Client: A tryptophan sits just ahead of the paired cysteines in my target, a thioredoxin-like protein from Mucilaginibacter. I want a minibinder for it.

The target is: MKISLALMFMLLSFGSFAQTTPAPATDVLKTAYTKAQNEHKTVLLMFHASWCGWCKKMTASIEDPTCSKFFDDNYIVVYLDVLERDDKKDLENAGGLDVMKSFNGDPKGGIPFWVFIDANGKALGNSYLPPANGTPATSKDNVGCPAADNEVAYFVSLLKSTSKLTDDQLATIKTRFLKNAPVSSNAN

The starting binder is: EELDESKLTPEEQALLRRIAAEIRESGGTYNRYMRRFKAEFPKSKNGEERGKLIERELDEVVDSLL

In silico complex, binder last:
């Protein structure tokens, strides 16, 4: 009985000091690739920050009860924290910005920036929507958190090509992400 | 006379400052804010030249935040 109390106190004290330094970005990815290999899933890598409201909207959309199982069954969803303000730089995964750049992500394109990656680390597609005129996509083409019709259609096309999601499951995801569109004047 | 500043109206400059505040507070993407800018100021007759000016000014806003 007394040993159980002392052990519980040590566990609580250990938990109270769990201001964990975020893992380096390369370690986060190594773990993700191992899980993706074992579970036969695609990695969905998201670059985000604590101040980023659109990043939170994307997470909320993925975690929404209407579609969260569809993502859980098909993807290892992984986050790297980047671009924090000076007072919160300790939230960043060390090397996260270098990883973002290695996937052709440019910070000037904004966040969220996301990449579909196979279990061997090969990029399958990212959040830069190719222009209709056939020119290569740039960071100015970042859809971020999909919300507009063309943005959601692009995201769904990548989901279809990187998973075994059915057309009905994809339609459910499409409906959920379309709710991200602002109801204000800039929605048009 | 400084050429760059003489091309944007005070209203366009105010919109860029609001966009900067929104990016800093919430994040977002270049295309979302460019679409908003074009919707609020649709009467540009300079086409590509005005678009390049707006893109440069928005790029400067993004650079100041990152």
């Amino acid at each position: 009985m007394k040993i159980s109390l002392a052990l519980m106190f040590m566990l609580l004290s250990f938990g109270s000091f769990a201001q964990t330094t975020p893992a380096p970005a390369t370690d986060v990815l190594k773990t993700a690739y191992t899980k993706a290999q074992n579970e036969h899933k695609t990695v969905l890598l998201m670059f985000h920050a604590s101040w980023c409201g659109w990043c939170k909207k994307m997470t909320a959309s993925i975690e929404d009860p209407t579609c969260s199982k569809f993502f859980d069954d098909n993807y290892i969803v992984v986050y790297l924290d980047v671009l924090e303000r000076d007072d919160k730089k300790d939230l960043e995964n060390a090397g996260g910005l270098d990883v973002m750049k290695s996937f052709n992500g440019d910070p000037k394109g904004g966040i969220p920036f996301w990449v579909f990656i196979d279990a061997n680390g090969k990029a399958l597609g990212n959040s830069y929507l190719p222009p209709a005129n056939g020119t290569p996509a740039t960071s100015k083409d970042n859809v971020g958190c999909p919300a507009a019709d063309n943005e959601v259609a692009y995201f769904v096309s990548l989901l279809k090509s990187t998973s075994k999601l059915t057309d009905d499951q994809l339609a459910t995801i499409k409906t959920r992400f379309l709710k991200n569109a602002p109801v204000s004047s800039n929605a048009n | 006379e400084e050429l760059d500043e003489s091309k944007l109206t005070p209203e366009e400059q105010a919109l860029l400052r609001r966009i900067a505040a929104e990016i800093r507070e919430s994040g977002g993407t270049y295309n979302r804010y460019m679409r908003r800018f074009k919707a609020e100021f649709p009467k540009s007759k300079n086409g590509e030249e005005r678009g390049k000016l707006i893109e440069r000014e928005l790029d400067e806003v993004v650079d100041s935040l990152l």

Consultant: That tryptophan is target W51. Every structure here is a prediction, and every effect on binding is computed from it rather than measured. Each mutant is compared with the parent sequence, the best binder so far. Substitutions are always in the binder, and the partners they touch are in the target.

Client: What does R24→M/E55→K do, in helices 1 and 3?

Consultant: The starting binder has no reliable placement, so neither residue has a known partner. The mutant underperforms in silico. It also fails to settle on the target, leaving no contacts to explain why.

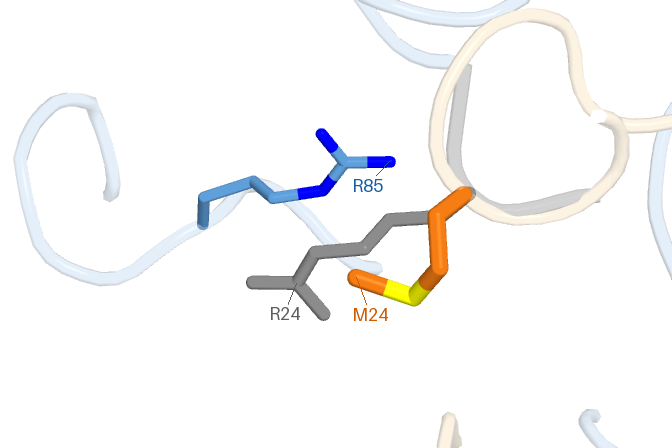
R24→M beside target R85, with the old side chain gray, the new one orange and target residues blue. In every panel, a dashed line is a polar contact in that particular model; the text follows the consensus of the predictions, so the two can differ.

Client: And S26→N/L58→R, in the same two helices?

Consultant: Again there are no dependable contacts beforehand. Predicted binding is stronger, and this becomes the parent sequence. N26 forms backbone-to-backbone hydrogen bonds with target G53 and W54, while R58 lies against K108 and G109 and bonds to the K108 backbone. Both may help anchor the binder, but their shares cannot be separated.

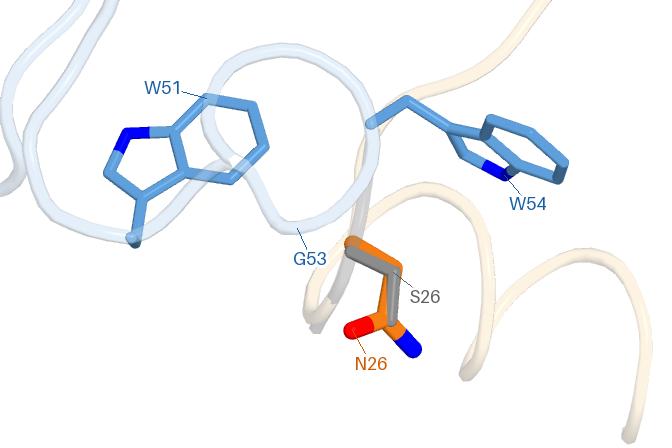
S26→N with target W51, G53 and W54.

Client: V62 in helix 3 rests on target P107 and K108. What about V62→P?

Consultant: It is predicted to be very harmful, and the binder loses its defined placement. Proline lacks the amide hydrogen a helix needs, so it probably distorts this contact surface.

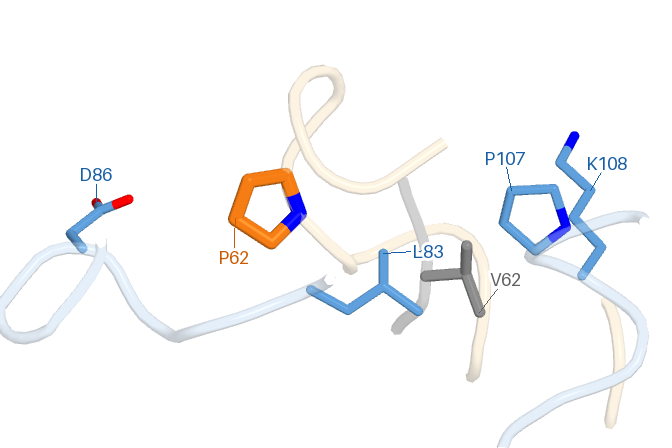
V62→P with target L83, D86, P107 and K108.

Client: And V62→L, against those same two residues?

Consultant: That mutant is less likely to bind, by the model, and has no reliable placement either. Leucine is hydrophobic too, but branches farther from the backbone, so shape may matter here.

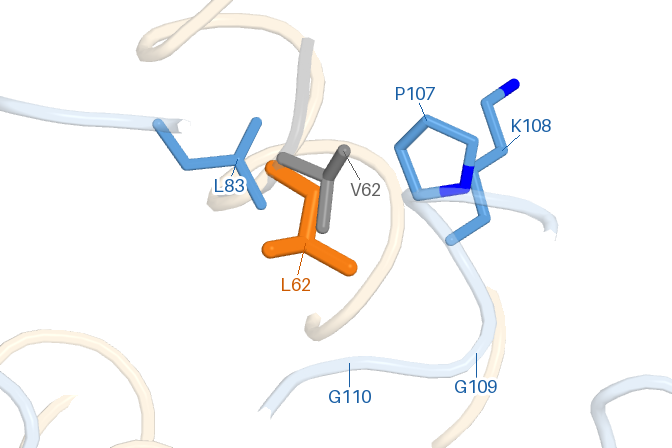
V62→L with target L83, P107 and K108.

Client: How does E25→Y/R32→Q fare?

Consultant: E25 in helix 1 only grazes target W51 and R85. R32 in helix 2 lies on W54, bonds to the C145 backbone and forms a salt bridge with E151. The pair weakens predicted binding. Y25 settles against R85, but Q32 keeps only W54, and binder N31 loses its bond to the K140 backbone. Losing arginine's charge and reach is a plausible cause, though it is not isolated.

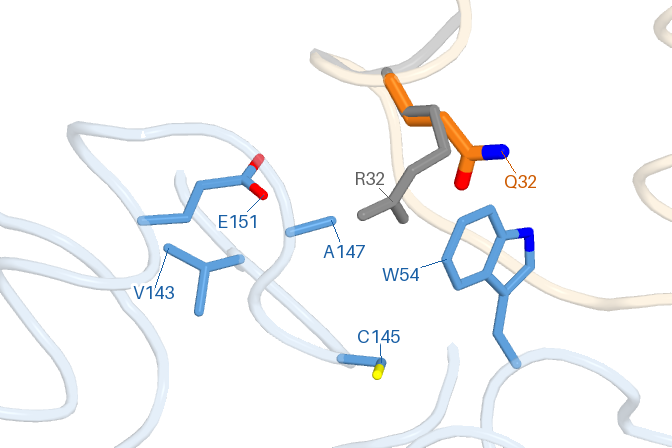
R32→Q with target W54, C145 and E151.

Client: V61 in helix 3 has no consistent partner. What happens with V61→F?

Consultant: It outperforms the parent sequence in silico and replaces it. F61 reaches target W51, and covering that indole with an aromatic ring likely explains the gain. Binder R58 adds a bond to the G109 backbone, while T29 loses its bond to N142 and L66 leaves L83.

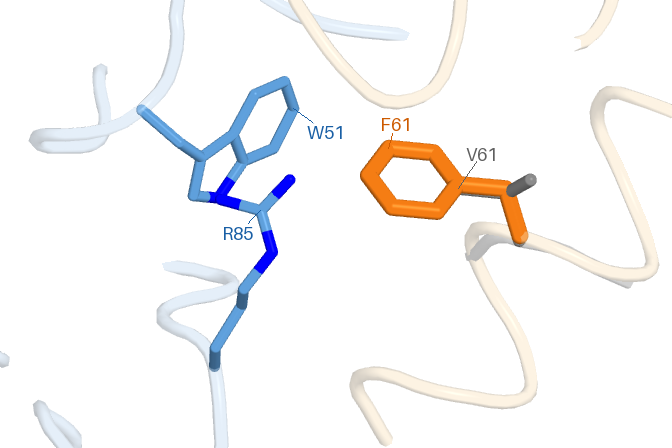
V61→F with target W51 and R85.

Client: What about R24→H/R32→F?

Consultant: The R24 backbone bonds to target R85, and R32 holds W54, C145 and E151. The combination is predicted to be harmful. H24 preserves the backbone bond, and F32 lies against W54 and P182, but a phenyl ring supplies neither a hydrogen bond nor a charge. The extra packing apparently does not compensate.

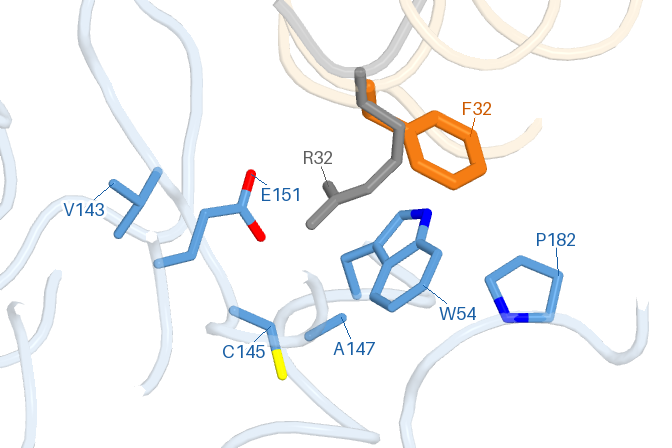
R32→F with target W54, C145, E151 and P182.

Client: And I23→A/R58→Y?

Consultant: I23 in helix 1 just brushes target W51, while R58 bonds to the backbones of K108 and G109. Predicted binding is much weaker. A23 still brushes W51, and Y58 rests on K108 and G110 without those bonds. Binder G28 and T29 gain backbone partners, but N26 stops packing against G53. Either the lost bonds or a helix less well supported by alanine could be responsible.

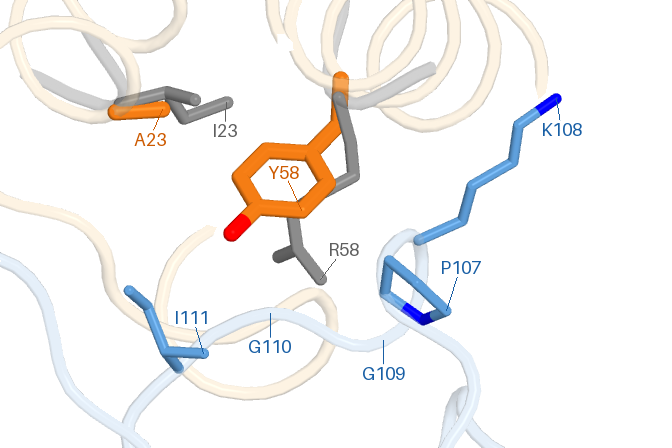
R58→Y/I23→A with target K108, G109 and G110.

Client: What does Y30→W/R32→V do in helix 2?

Consultant: Y30 leans on target K140, and R32 spans W54, C145 and E151. This mutant underperforms badly in silico. W30 hardly reaches K140, and V32 retains only W54. Binder N26 also loses its packing on G53, and R58 its bond to G109, though T29 gains one to N142. Both substitutions give up contacts, so both may contribute.

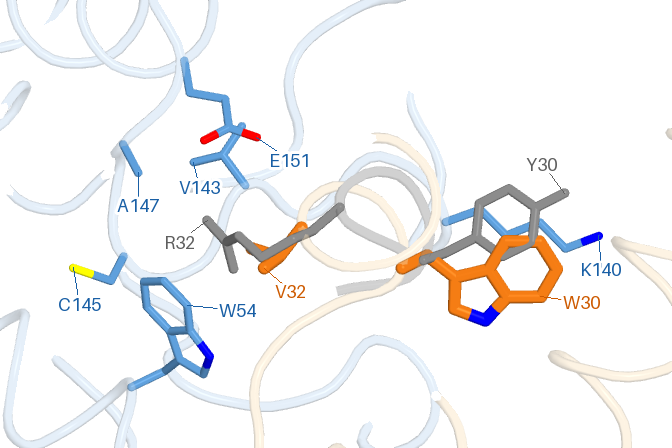
R32→V/Y30→W with target W54, K140, C145 and E151.

Client: How about V62→I, where valine sits on target P107 and K108?

Consultant: It is predicted to be harmless but no real gain, so the parent sequence stays. I62 keeps both partners and adds L83, while binder R58 loses its bond to G109. Isoleucine shares valine's branching next to the backbone, which may be why it fits where leucine does not.

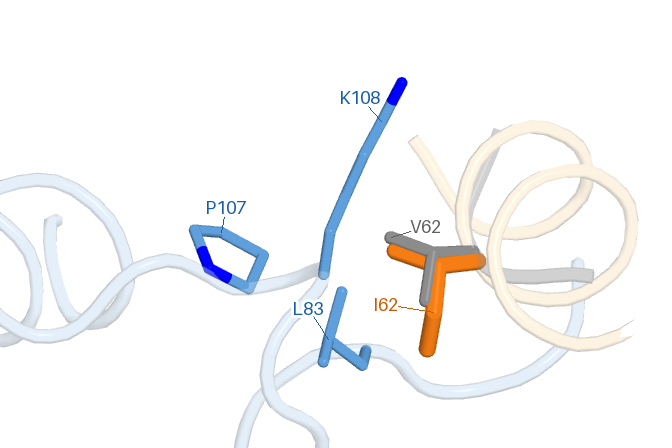
V62→I with target L83, P107 and K108.

Client: And G28→F/L65→Q?

Consultant: G28, in the loop after helix 1, lightly touches target W54 and I111. L65 in helix 3 nestles against W51, L83 and R85, with its backbone bonded to K89. The mutant is far less likely to bind, by the model, and has no dependable placement. Phenylalanine may crowd the loop, and glutamine may suit the largely hydrophobic patch poorly.

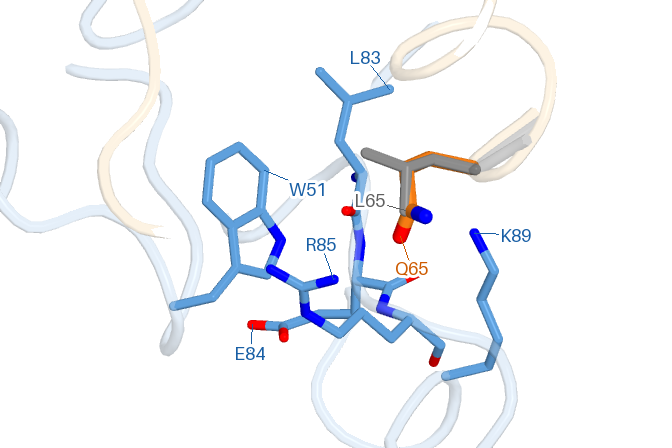
L65→Q with target W51, L83, R85 and K89.

Client: Loop residue T29 rests on target N142. What does T29→Q give?

Consultant: Weaker predicted binding. Q29 bonds to the I111 backbone and lies along N142, V143 and G144. Binder R32 gains a bond to V143, while R58 loses its bond to G109. With so much added, the contacts do not readily explain the decline.

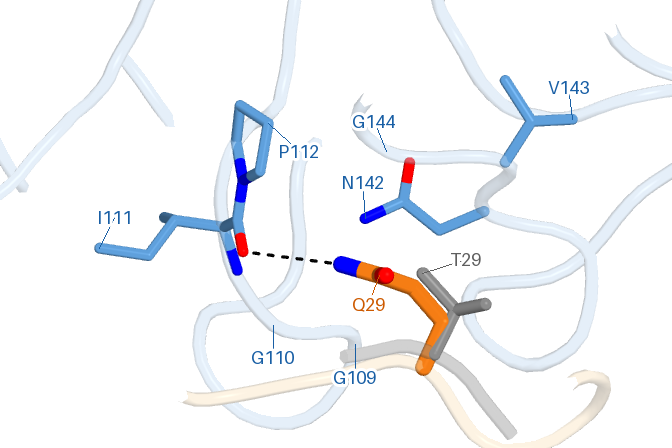
T29→Q with target I111, N142, V143 and G144.

Client: G27, in that loop, skims target W51 and W54. What about G27→S?

Consultant: The substitution is predicted to be helpful and enters the parent sequence. S27 tucks against W51 and I111 and bonds to the I111 backbone. A small polar side chain seems to fill the space while satisfying a backbone group. Binder N26 gives up its bond to G53, and R58 trades its G109 bond for packing on G110.

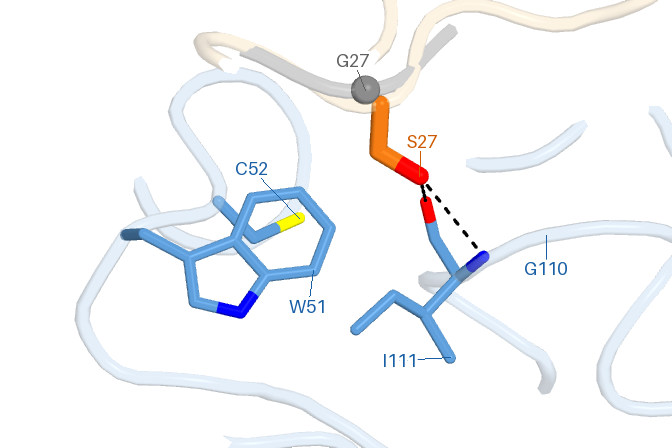
G27→S with target W51, C52, G110 and I111.

Client: How does R58→T/F61→Y compare?

Consultant: R58 now lies on target K108 and G110, and F61 on W51. The pair underperforms in silico. Y61 keeps W51 and adds a hydrogen bond to R85, but T58 scarcely reaches K108. The shorter side chain may be the cost, although tyrosine is not tested alone.

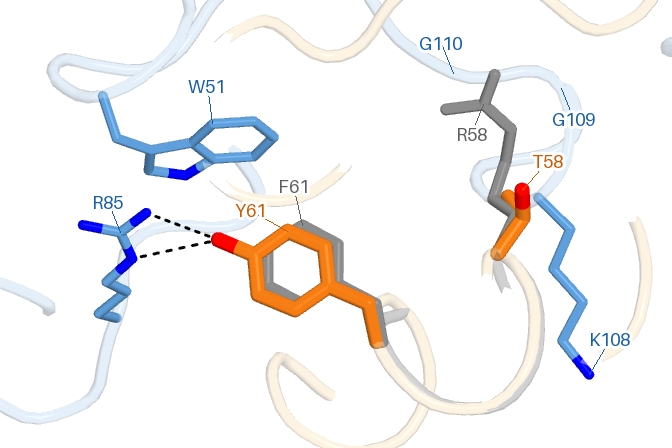
F61→Y/R58→T with target W51, R85, K108 and G110.

Client: And R58→K/D59→R?

Consultant: R58 rests on target K108 and G110, and its neighbor D59 on K108. Predicted binding drops sharply. Neither new residue holds a partner, though binder E25 gains a salt bridge with R85. Replacing an acid with a base beside K108 plausibly causes repulsion, and lysine lacks arginine's broad, flat tip.

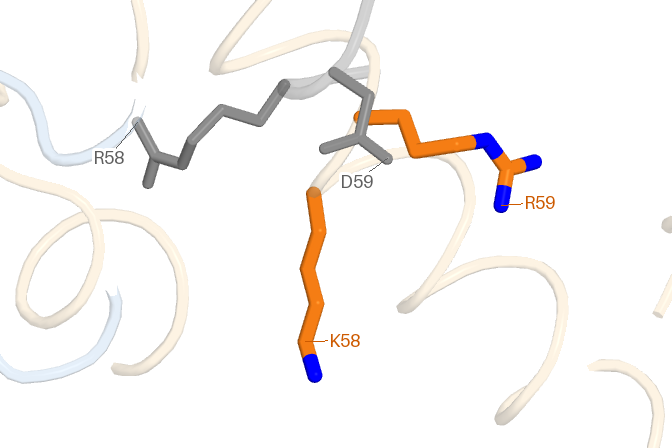
R58→K/D59→R, with no target residue near enough to be drawn.

Client: What about F61→L, where the ring meets target W51?

Consultant: The model makes it much less likely to bind. L61 still touches W51, so contact alone is evidently insufficient. A broad aromatic face probably matches the indole better than a branched aliphatic chain.

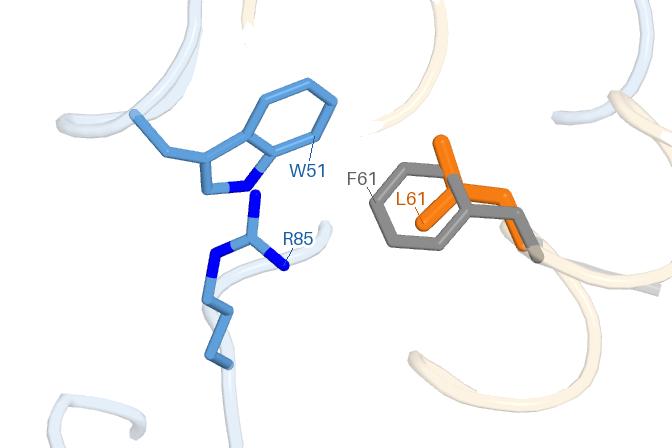
F61→L with target W51 and R85.

Client: What does E49→L/V62→I do?

Consultant: E49 in helix 3 has no regular partner, and V62 sits on target P107 and K108. This mutant outperforms in silico and becomes the parent sequence. I62 adds L83, L49 makes no lasting contact, and binder R58 leaves G110. Since V62→I alone is neutral in an earlier background, L49 may help indirectly, but the contacts do not show how.

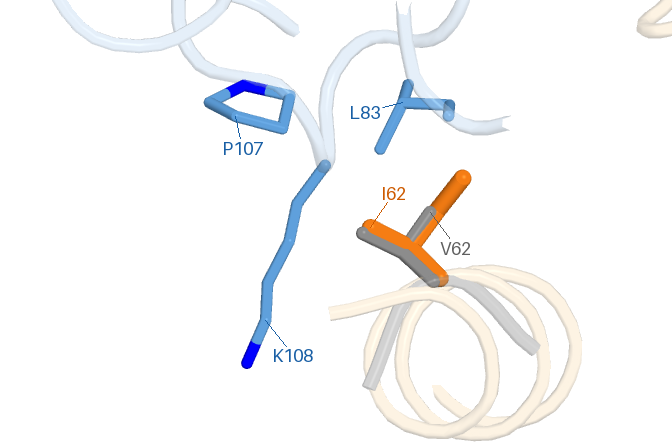
V62→I with target L83, P107 and K108.

Client: And G28→Y/Y30→D?

Consultant: G28 grazes target W54, and Y30 leans on K140. The pair is predicted to be very harmful, and the binder shifts. Y28 finds no stable partner, while D30 moves onto W54. Binder S27, N31 and Y33 make new contacts, but E25 and N26 lose their hold on G53 and W54. Bulk at position 28 may displace the loop, though the aspartate could contribute.

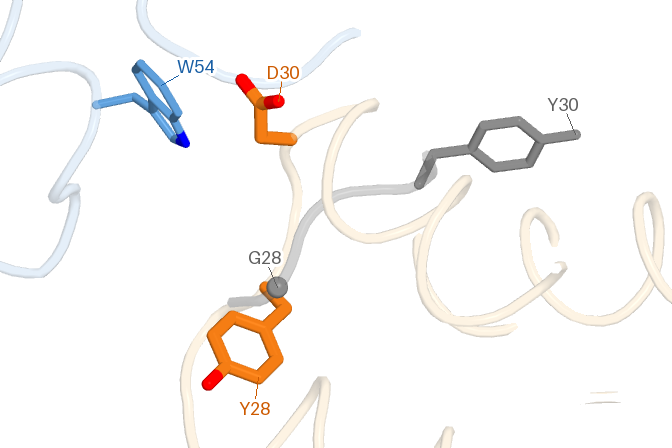
Y30→D/G28→Y with target W54.

Client: Which design is best overall?

Consultant: The one carrying S26→N/G27→S/E49→L/L58→R/V61→F/V62→I. It has a confidently modelled interface and far stronger predicted binding than the start.

Its sequence is: EELDESKLTPEEQALLRRIAAEIRENSGTYNRYMRRFKAEFPKSKNGELRGKLIERERDEFIDSLL

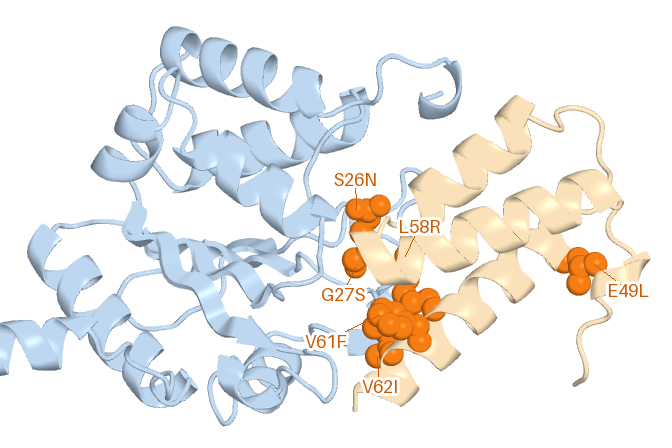
The final complex, with the target pale blue, the binder pale orange and side chains that differ from the start as orange spheres.

Client: So what does this target want from a binder?

Consultant: The predictions favor covering target W51, L83 and P107 from helix 3, with aromatic F61, valine or isoleucine at 62, and hydrophobic L65. They favor a compact stretch where binder E25 and N26 pair with the backbone of target G53 and W54, and small, polar S27 bonds to I111. Binder Y30 rests on target K140, and R32 combines packing on W54 with bonds to C145 and E151.

Charges are complementary in the final model: binder R32 and R35 meet target E151, binder E55 meets K140, and binder D59 and D63 sit by K108. Arginine is favored at 58, although it has no steady contact in that model.

The predictions argue against leucine at 61, proline or leucine at 62, and glutamine at 29. Less certainly, because these come in paired substitutions, they disfavor bulk at 28, a base at 59, a polar residue at 65, and replacing Y30, R32 or R58.